# Side-chain swaps in a minibinder against GreA

The target was transcription elongation factor GreA from Planctomycetota, possibly a single domain of it.

Target sequence: MDRIPMTPQGFEQMKKRLEHMKNVEMPRVQKALGEAREMGDLSENAEYDAARNEMWNLDTMIADLETKVSLAEIFDPKTMKLDTVAIGAAVKVEDVDKKLKDEFLLVGEGEIREGVDTVSVTSPLGSALIGKKVGEIAEVQAPRGKIRYKIVSFKYG

Starting binder: QSLIYKLAKKFFEKNKDKNSKETLKEKVYEKYEKLLIIYGSSKLDRKKIDEAYKAYIRKIEKLQ

The two are predicted to dock like this:
């Protein structure tokens, strides 16, 4: 299995989300399932079916998060090499065709930071930016064709 | 409600009264492409973005 890159902050957020799902959300859904079960005939009980579906969805999300936690590879932006774009970089780009500039902070899956637009390293744009140097072109496939972003600059921290 | 749907709604509300139907459809499509490249990591996220796009195109077609 491949490791999943994350910032330290993103990893802590994911662990807290997982703990909340296990300790708060799952007991709540299990209680709802038990209450629906007490309402009688389970074979035609819509509330029971709804609670089972909710529990199944929550179980699936917990398993997914547990896998991501176990596969996490944590990269601290403050200790990283500065010559290529990687997780934690604030990257300034220019759409070569439209001559429009943008700035993105590259983060792990599910991370959100106030003050800048974030892009997951697993997104089409994020994966195209990884490994690029200043001046290089990142191409991103979109429905109407490729969008070409020139790396103007980037920084860590 | 998902971040994708909130972003699409905010964009649409800011642009709906300032543009012809044709221009608004193009702007909504450009936003759709941006959402795909920024948030389209998984099939589920791409599906949500597609659904939001279709909903707003249909809404535009109903404008007077």
């Amino acid at each position: 299995m491949d490791r999943i890159p994350m910032t330290p902050q993103g990893f802590e957020q994911m662990k807290k989300r997982l703990e909340h799902m296990k300790n708060v959300e799952m007991p709540r859904v299990q209680k709802a399932l038990g209450e629906a079960r007490e309402m009688g005939d389970l074979s035609e009980n819509a509330e029971y079916d709804a609670a089972r579906n909710e529990m199944w969805n929550l179980d699936t999300m917990i398993a997914d998060l547990e896998t991501k936690v176990s596969l996490a590879e944590i990269f601290d932006p403050k200790t990283m090499k500065l010559d290529t774009v990687a997780i934690g970089a604030a990257v300034k780009v220019e759409d070569v065709d439209k001559k429009l500039k943008d700035e993105f902070l590259l983060v792990g899956e599910g991370e959100i930071r106030e003050g800048v637009d974030t892009v997951s390293v697993t997104s089409p744009l994020g994966s195209a930016l990884i490994g690029k140097k200043v001046g290089e072109i990142a191409e991103v496939q979109a429905p109407r064709g490729k969008i070409r972003y020139k790396i103007v600059s980037f920084k860590y921290g | 409600q998902s971040l994708i749907y909130k972003l699409a709604k905010k964009f649409f509300e800011k642009n709906k009264d300032k543009n012809s139907k044709e221009t608004l459809k193009e702007k909504v499509y450009e936003k759709y492409e941006k959402l795909l490249i920024i948030y389209g990591s998984s099939k589920l996220d791409r599906k949500k973005i597609d659904e939001a796009y279709k909903a707003y195109i249909r809404k535009i077609e109903k404008l007077q």

The 64-residue binder sat on the target mainly through helix 2. Its Glu26, Tyr29, Glu33 and Leu36 met the target's Pro143–Arg144 loop, Ile37 and Ile38 lay against hydrophobic residues, and Lys34 and Ser41 added polar contacts. Below, residues numbered 98 or higher are the target's, and all others are the binder's. The structures and binding effects, however plausible, were computed and not measured.

## K34A and S41H

Lys34 formed a salt bridge with Asp102, and Ser41 hydrogen-bonded to Thr122 and the Ser123 backbone. The mutant was predicted to lose affinity. No reliable pose emerged, and either the lost charge or the bulkier histidine may have been responsible.

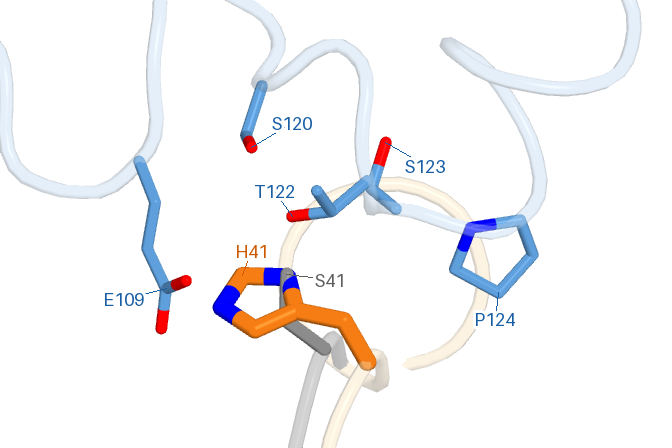
S41H near target Glu109, Ser120 and Thr122, with the old side chain gray, the new one orange and target residues blue. Dashes in these pictures mark polar contacts in a single prediction; the text goes by what most predictions agree on, which may be fewer bonds.

## Y32F and I37K

Tyr32 grazed Pro143, while Ile37 rested on Leu125, Val140 and Tyr149. With these swaps, the target was expected to be held far more weakly. The pose was uncertain; lysine's charge plausibly suited the hydrophobic patch poorly, though it was not tested alone.

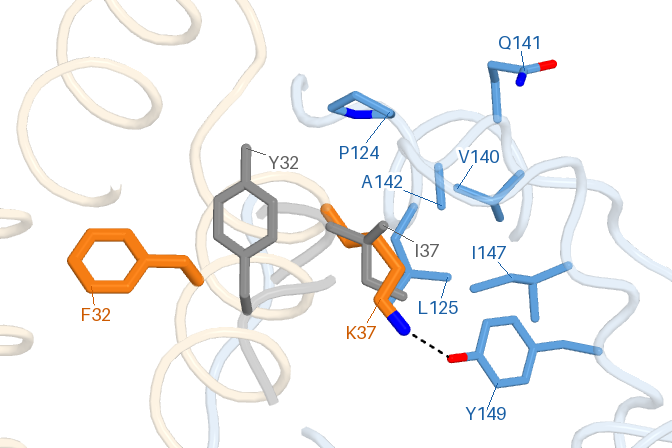
I37K and Y32F with target Leu125, Val140 and Tyr149.

## Y32M, E33Q and I38G

Tyr32 skimmed Pro143, Glu33 paired with Arg144, and Ile38 leaned on Phe104. Predicted affinity was much lower than for the starting design, and the binder could not be placed reliably. Removing a charge and putting flexible glycine in a helix could both have hurt.

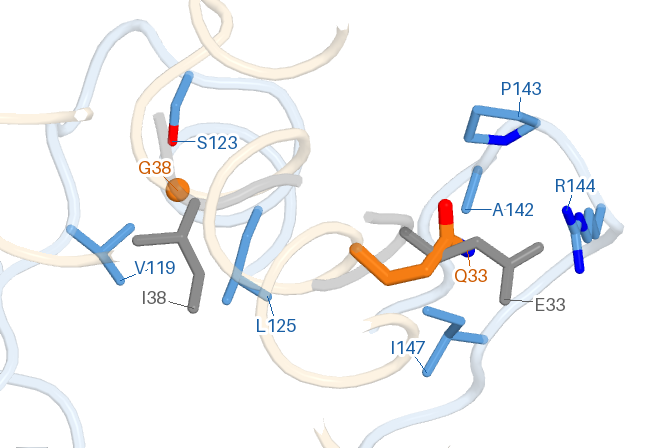
E33Q and I38G with target Val119, Leu125, Pro143 and Arg144.

## E26W, Y29E and E33K

All three original residues contacted Arg144, the glutamates through salt bridges. This mutant lost much of its computed affinity. It had no dependable pose, perhaps because two acidic partners of the arginine were gone and one had become positive.

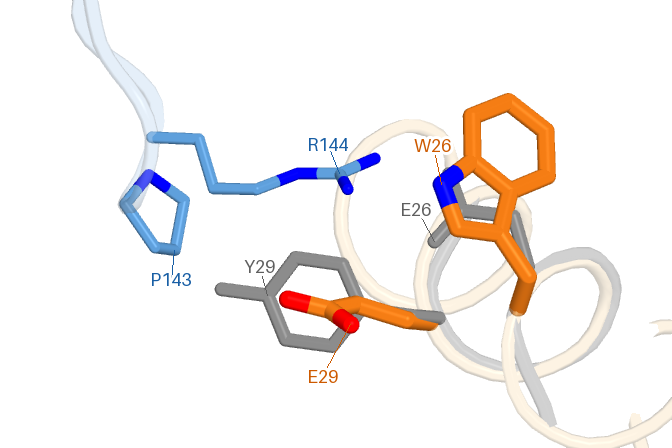
E26W and Y29E, laid onto the earlier pose, beside target Pro143 and Arg144.

## I38R

Ile38 lay against Phe104 on a target strand. With arginine there, the target was predicted to be held far more tightly, making this the best design so far. Arg38 formed salt bridges with Asp102 and Asp117 and packed on Val119, probably because its long chain could cover hydrophobic surface while reaching both acids. Tyr29 and Tyr32 also settled onto Pro143, while Glu33 lost its bonds to Arg144.

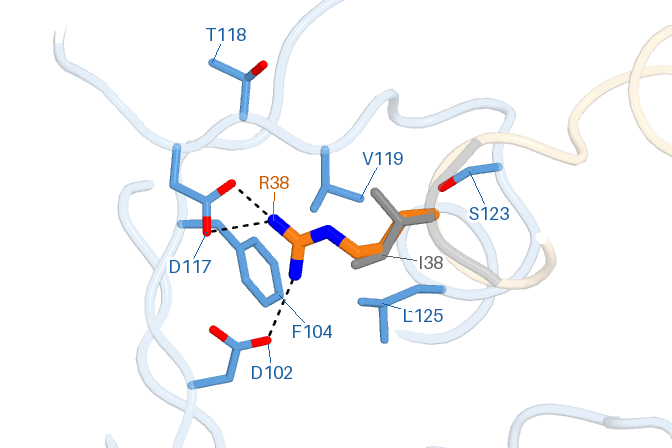
I38R with target Asp102, Phe104, Asp117 and Val119.

## S42Y, D45E and E61K

Ser42 and Glu61 had no lasting target contact, and Asp45 sat near the like-charged Glu109. Modelled affinity fell far below that of the I38R design. Without a trustworthy pose, the contacts offered no explanation.

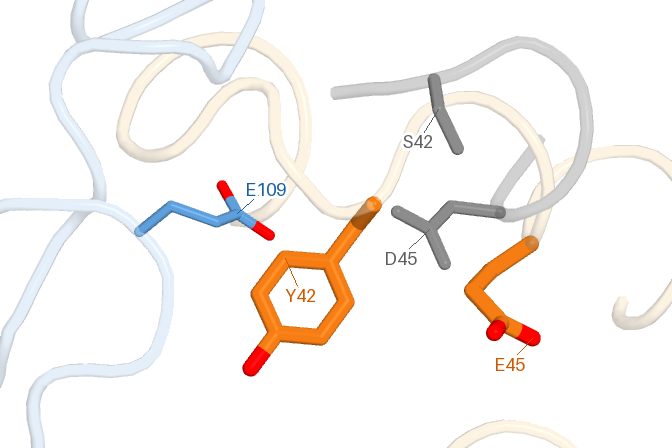
D45E and S42Y, laid onto the earlier pose, near target Glu109.

## E30D and S42Y

Neither Glu30 nor Ser42 engaged the target steadily. The mutant was predicted to lose affinity sharply. Asp30 paired with Arg144 and Tyr42 brushed Glu109, but Tyr29 lost its hold on Pro143 and the Arg144 backbone. The rearrangement may have cost more than the new salt bridge supplied.

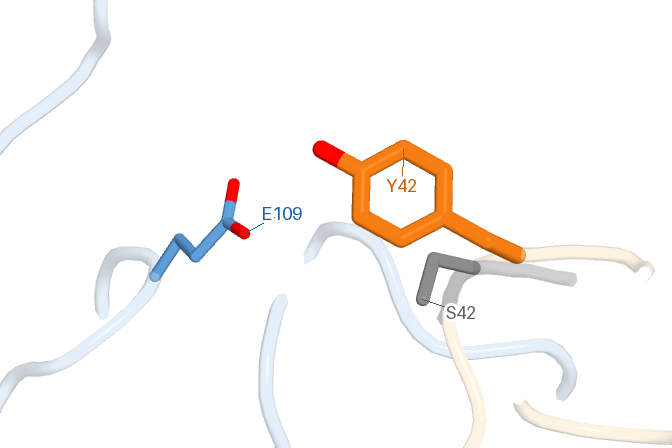
S42Y beside target Glu109.

## Y29K and R38Y

Tyr29 lay along Pro143 and Arg144, and Arg38 bridged Asp102 and Asp117. With both replaced, a weaker hold on the target was expected. Lys29 hardly reached Arg144, which shares its charge. Tyr38 hydrogen-bonded to Asp102 and covered Phe104, Val119 and Leu125, but could not form salt bridges. Either change could account for the decline.

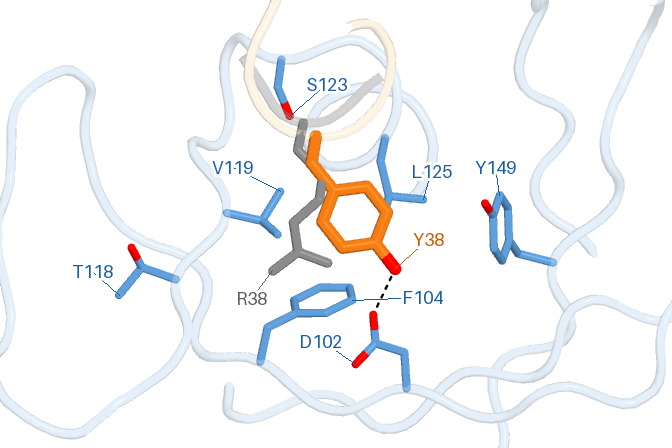
R38Y with target Asp102, Phe104, Val119 and Leu125.

## E30D

Glu30, in helix 2, had no stable partner on the target. Predicted affinity with aspartate was lower than for the best design so far. Asp30 paired with Arg144, but Tyr29 again lost loop contacts and Glu33 lost a salt bridge to Lys98, apparently a poor trade in this background. The steeper drop with S42Y included suggested that Tyr42 carried its own cost.

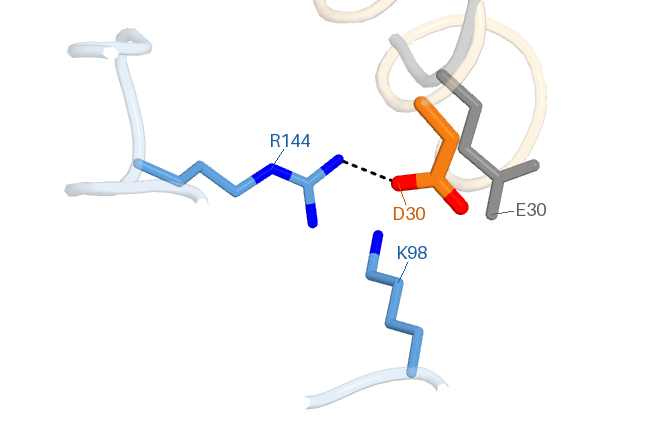
E30D with target Lys98 and Arg144.

## D50F

Asp50, in helix 3, made no sustained target contact. The D50F mutant lost computed affinity. Phe50 also stayed clear of the target, while Glu33 and Ile37 slipped off Ile147. Any effect was presumably indirect, and the contacts did not reveal its cause.

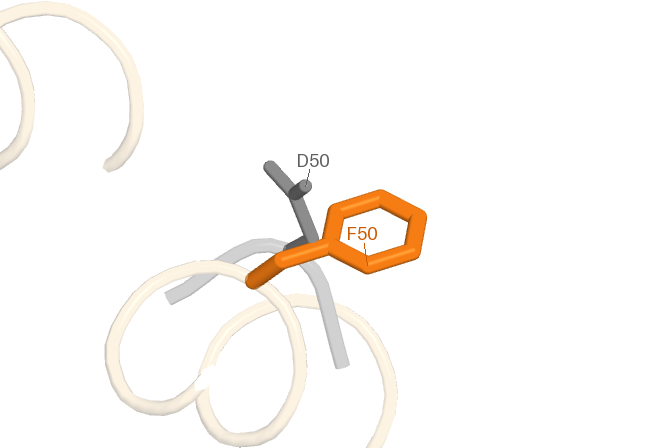
D50F, with no target residue close enough to draw.

## Y32L and E33Q

Tyr32 rested on Pro143, while Glu33 paired with Lys98 and touched Ala142 and Ile147. These swaps were predicted to loosen the hold greatly. Leu32 left the interface, and Gln33 bonded to the Arg144 backbone but made no salt bridge. Both the missing ring and the missing charge were plausible causes.

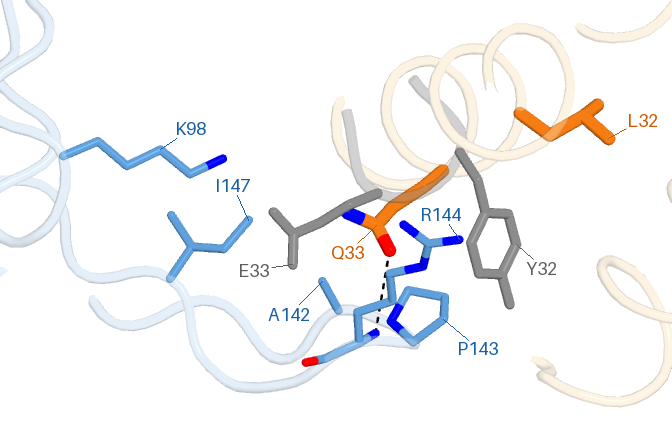
E33Q and Y32L with target Lys98, Pro143 and Arg144.

## E26Q and E33L

Glu26 and Glu33 formed salt bridges with Arg144 and Lys98, respectively. Modelled affinity was far lower than for the best design so far. Gln26 lost contact, and Leu33 only packed against Pro143 and Arg144. Although Glu30 took up Arg144, this basic region seemed to prefer keeping the acids.

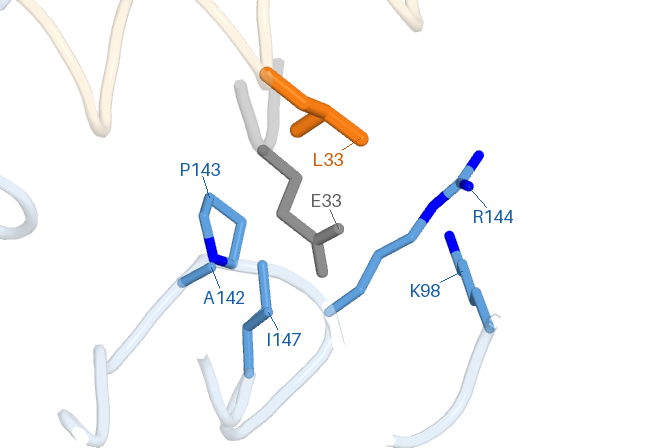
E33L with target Lys98, Pro143 and Arg144.

## I37E, Y39Q and G40M

Ile37 occupied the hydrophobic patch, while Tyr39 and Gly40 only brushed Ser123 and Pro124, respectively. The mutant gained predicted affinity and became the best design so far. Glu37 kept the backbone bond to Leu125 and hydrogen-bonded to Tyr149, Gln39 bonded to Thr118, and Met40 packed on Pro124. Glu33 also regained its Arg144 salt bridge. The new contacts at 39 and 40 may have offset reduced packing at 37, but no swap was isolated.

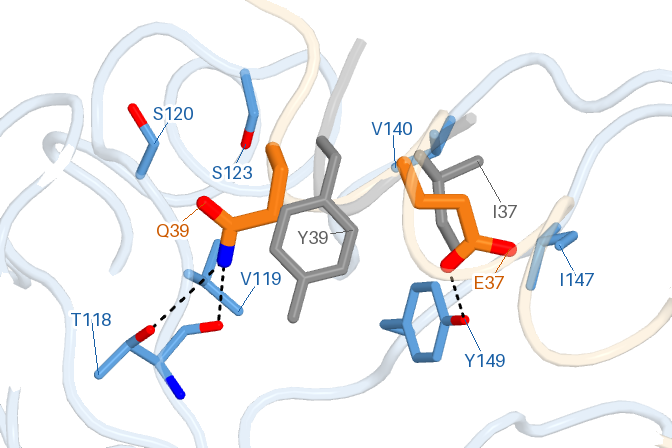
I37E and Y39Q with target Thr118, Ser123, Val140 and Tyr149.

## E30D and E37I

Glu30 scarcely touched Arg144, and Glu37 contacted Val140 and Tyr149. With these swaps, the target was expected to be held more tightly, and the mutant became the best design so far. Asp30 paired with Arg144, while Ile37 kept the backbone bonds and packed on Val140, Ala142 and Tyr149. Since E30D alone had been unfavorable earlier, either restored hydrophobic packing drove the gain or the new background suited aspartate better.

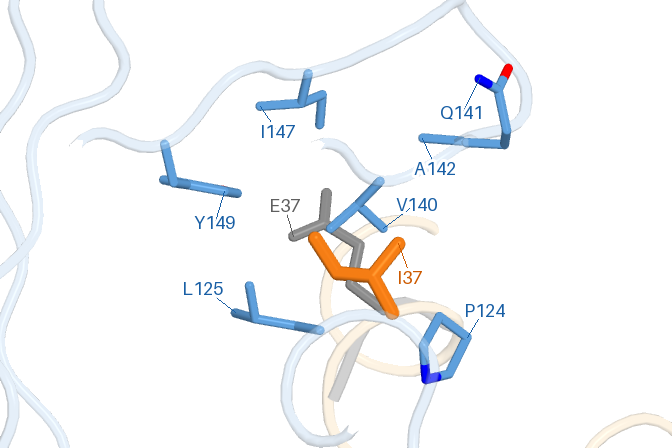
E37I with target Leu125, Val140, Ala142 and Tyr149.

## M40G and S42Y

Met40 covered Pro124, and Ser42 had no steady partner. Predicted affinity fell far below that of the best design so far. Gly40 and Tyr42 made only glancing contacts, and Ser41 lost Glu109 and Ser120. The binder's loop probably sat less well, through lost packing, added bulk or both.

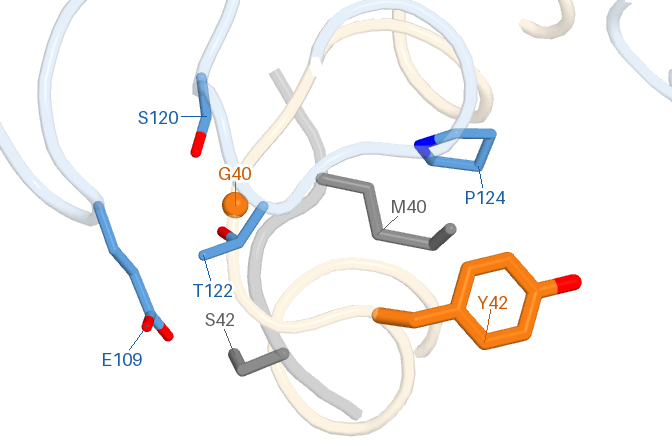
M40G and S42Y, with the old binder laid onto the new pose, near target Glu109, Ser120, Thr122 and Pro124.

## D45E

Asp45, in helix 3, lay close to the acidic Glu109. The D45E mutant was predicted to lose affinity. Glu45 kept the like-charge pairing, and hydrogen bonds from Glu33 to the Arg144 backbone and from Ser41 to Ser120 disappeared. The longer acid may have nudged the binder out of position.

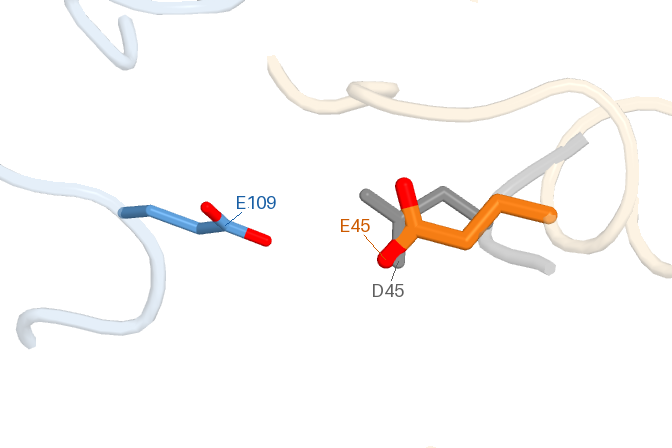
D45E beside target Glu109.

## What the predictions favor

The best design overall carried E30D, I38R, Y39Q and G40M. It had a confidently modelled interface and was predicted to bind far better than the start.

Final binder: QSLIYKLAKKFFEKNKDKNSKETLKEKVYDKYEKLLIRQMSSKLDRKKIDEAYKAYIRKIEKLQ

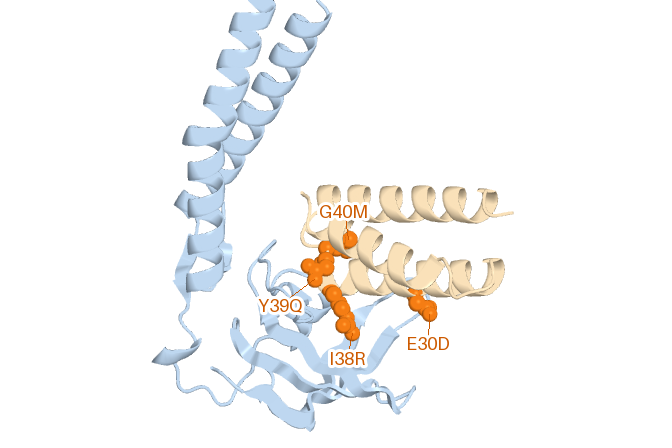
The final complex, with the target pale blue, the binder pale orange and side chains differing from the start as orange spheres.

The predictions most clearly favored a long, positive side chain at binder position 38, facing the target's Asp102 and Val119. They also favored an acid at 33 and tyrosine at 29 beside the Pro143–Arg144 loop, although these were only changed alongside other residues. Position 37 anchored the helix through its backbone; isoleucine suited the patch around Val140 and Tyr149, and glutamate was tolerated. Polar Gln39 at Thr118, hydrophobic Met40 on Pro124 and small, hydrogen-bonding Ser41 extended the interface, while Asp30 appeared in an improved design only in combination.

The predictions disfavored lengthening the acid at 45 and placing phenylalanine at 50. Every mutant that removed the charge of Glu33, replaced Tyr32 or put tyrosine at 42 also fared much worse in the models, though each included other swaps.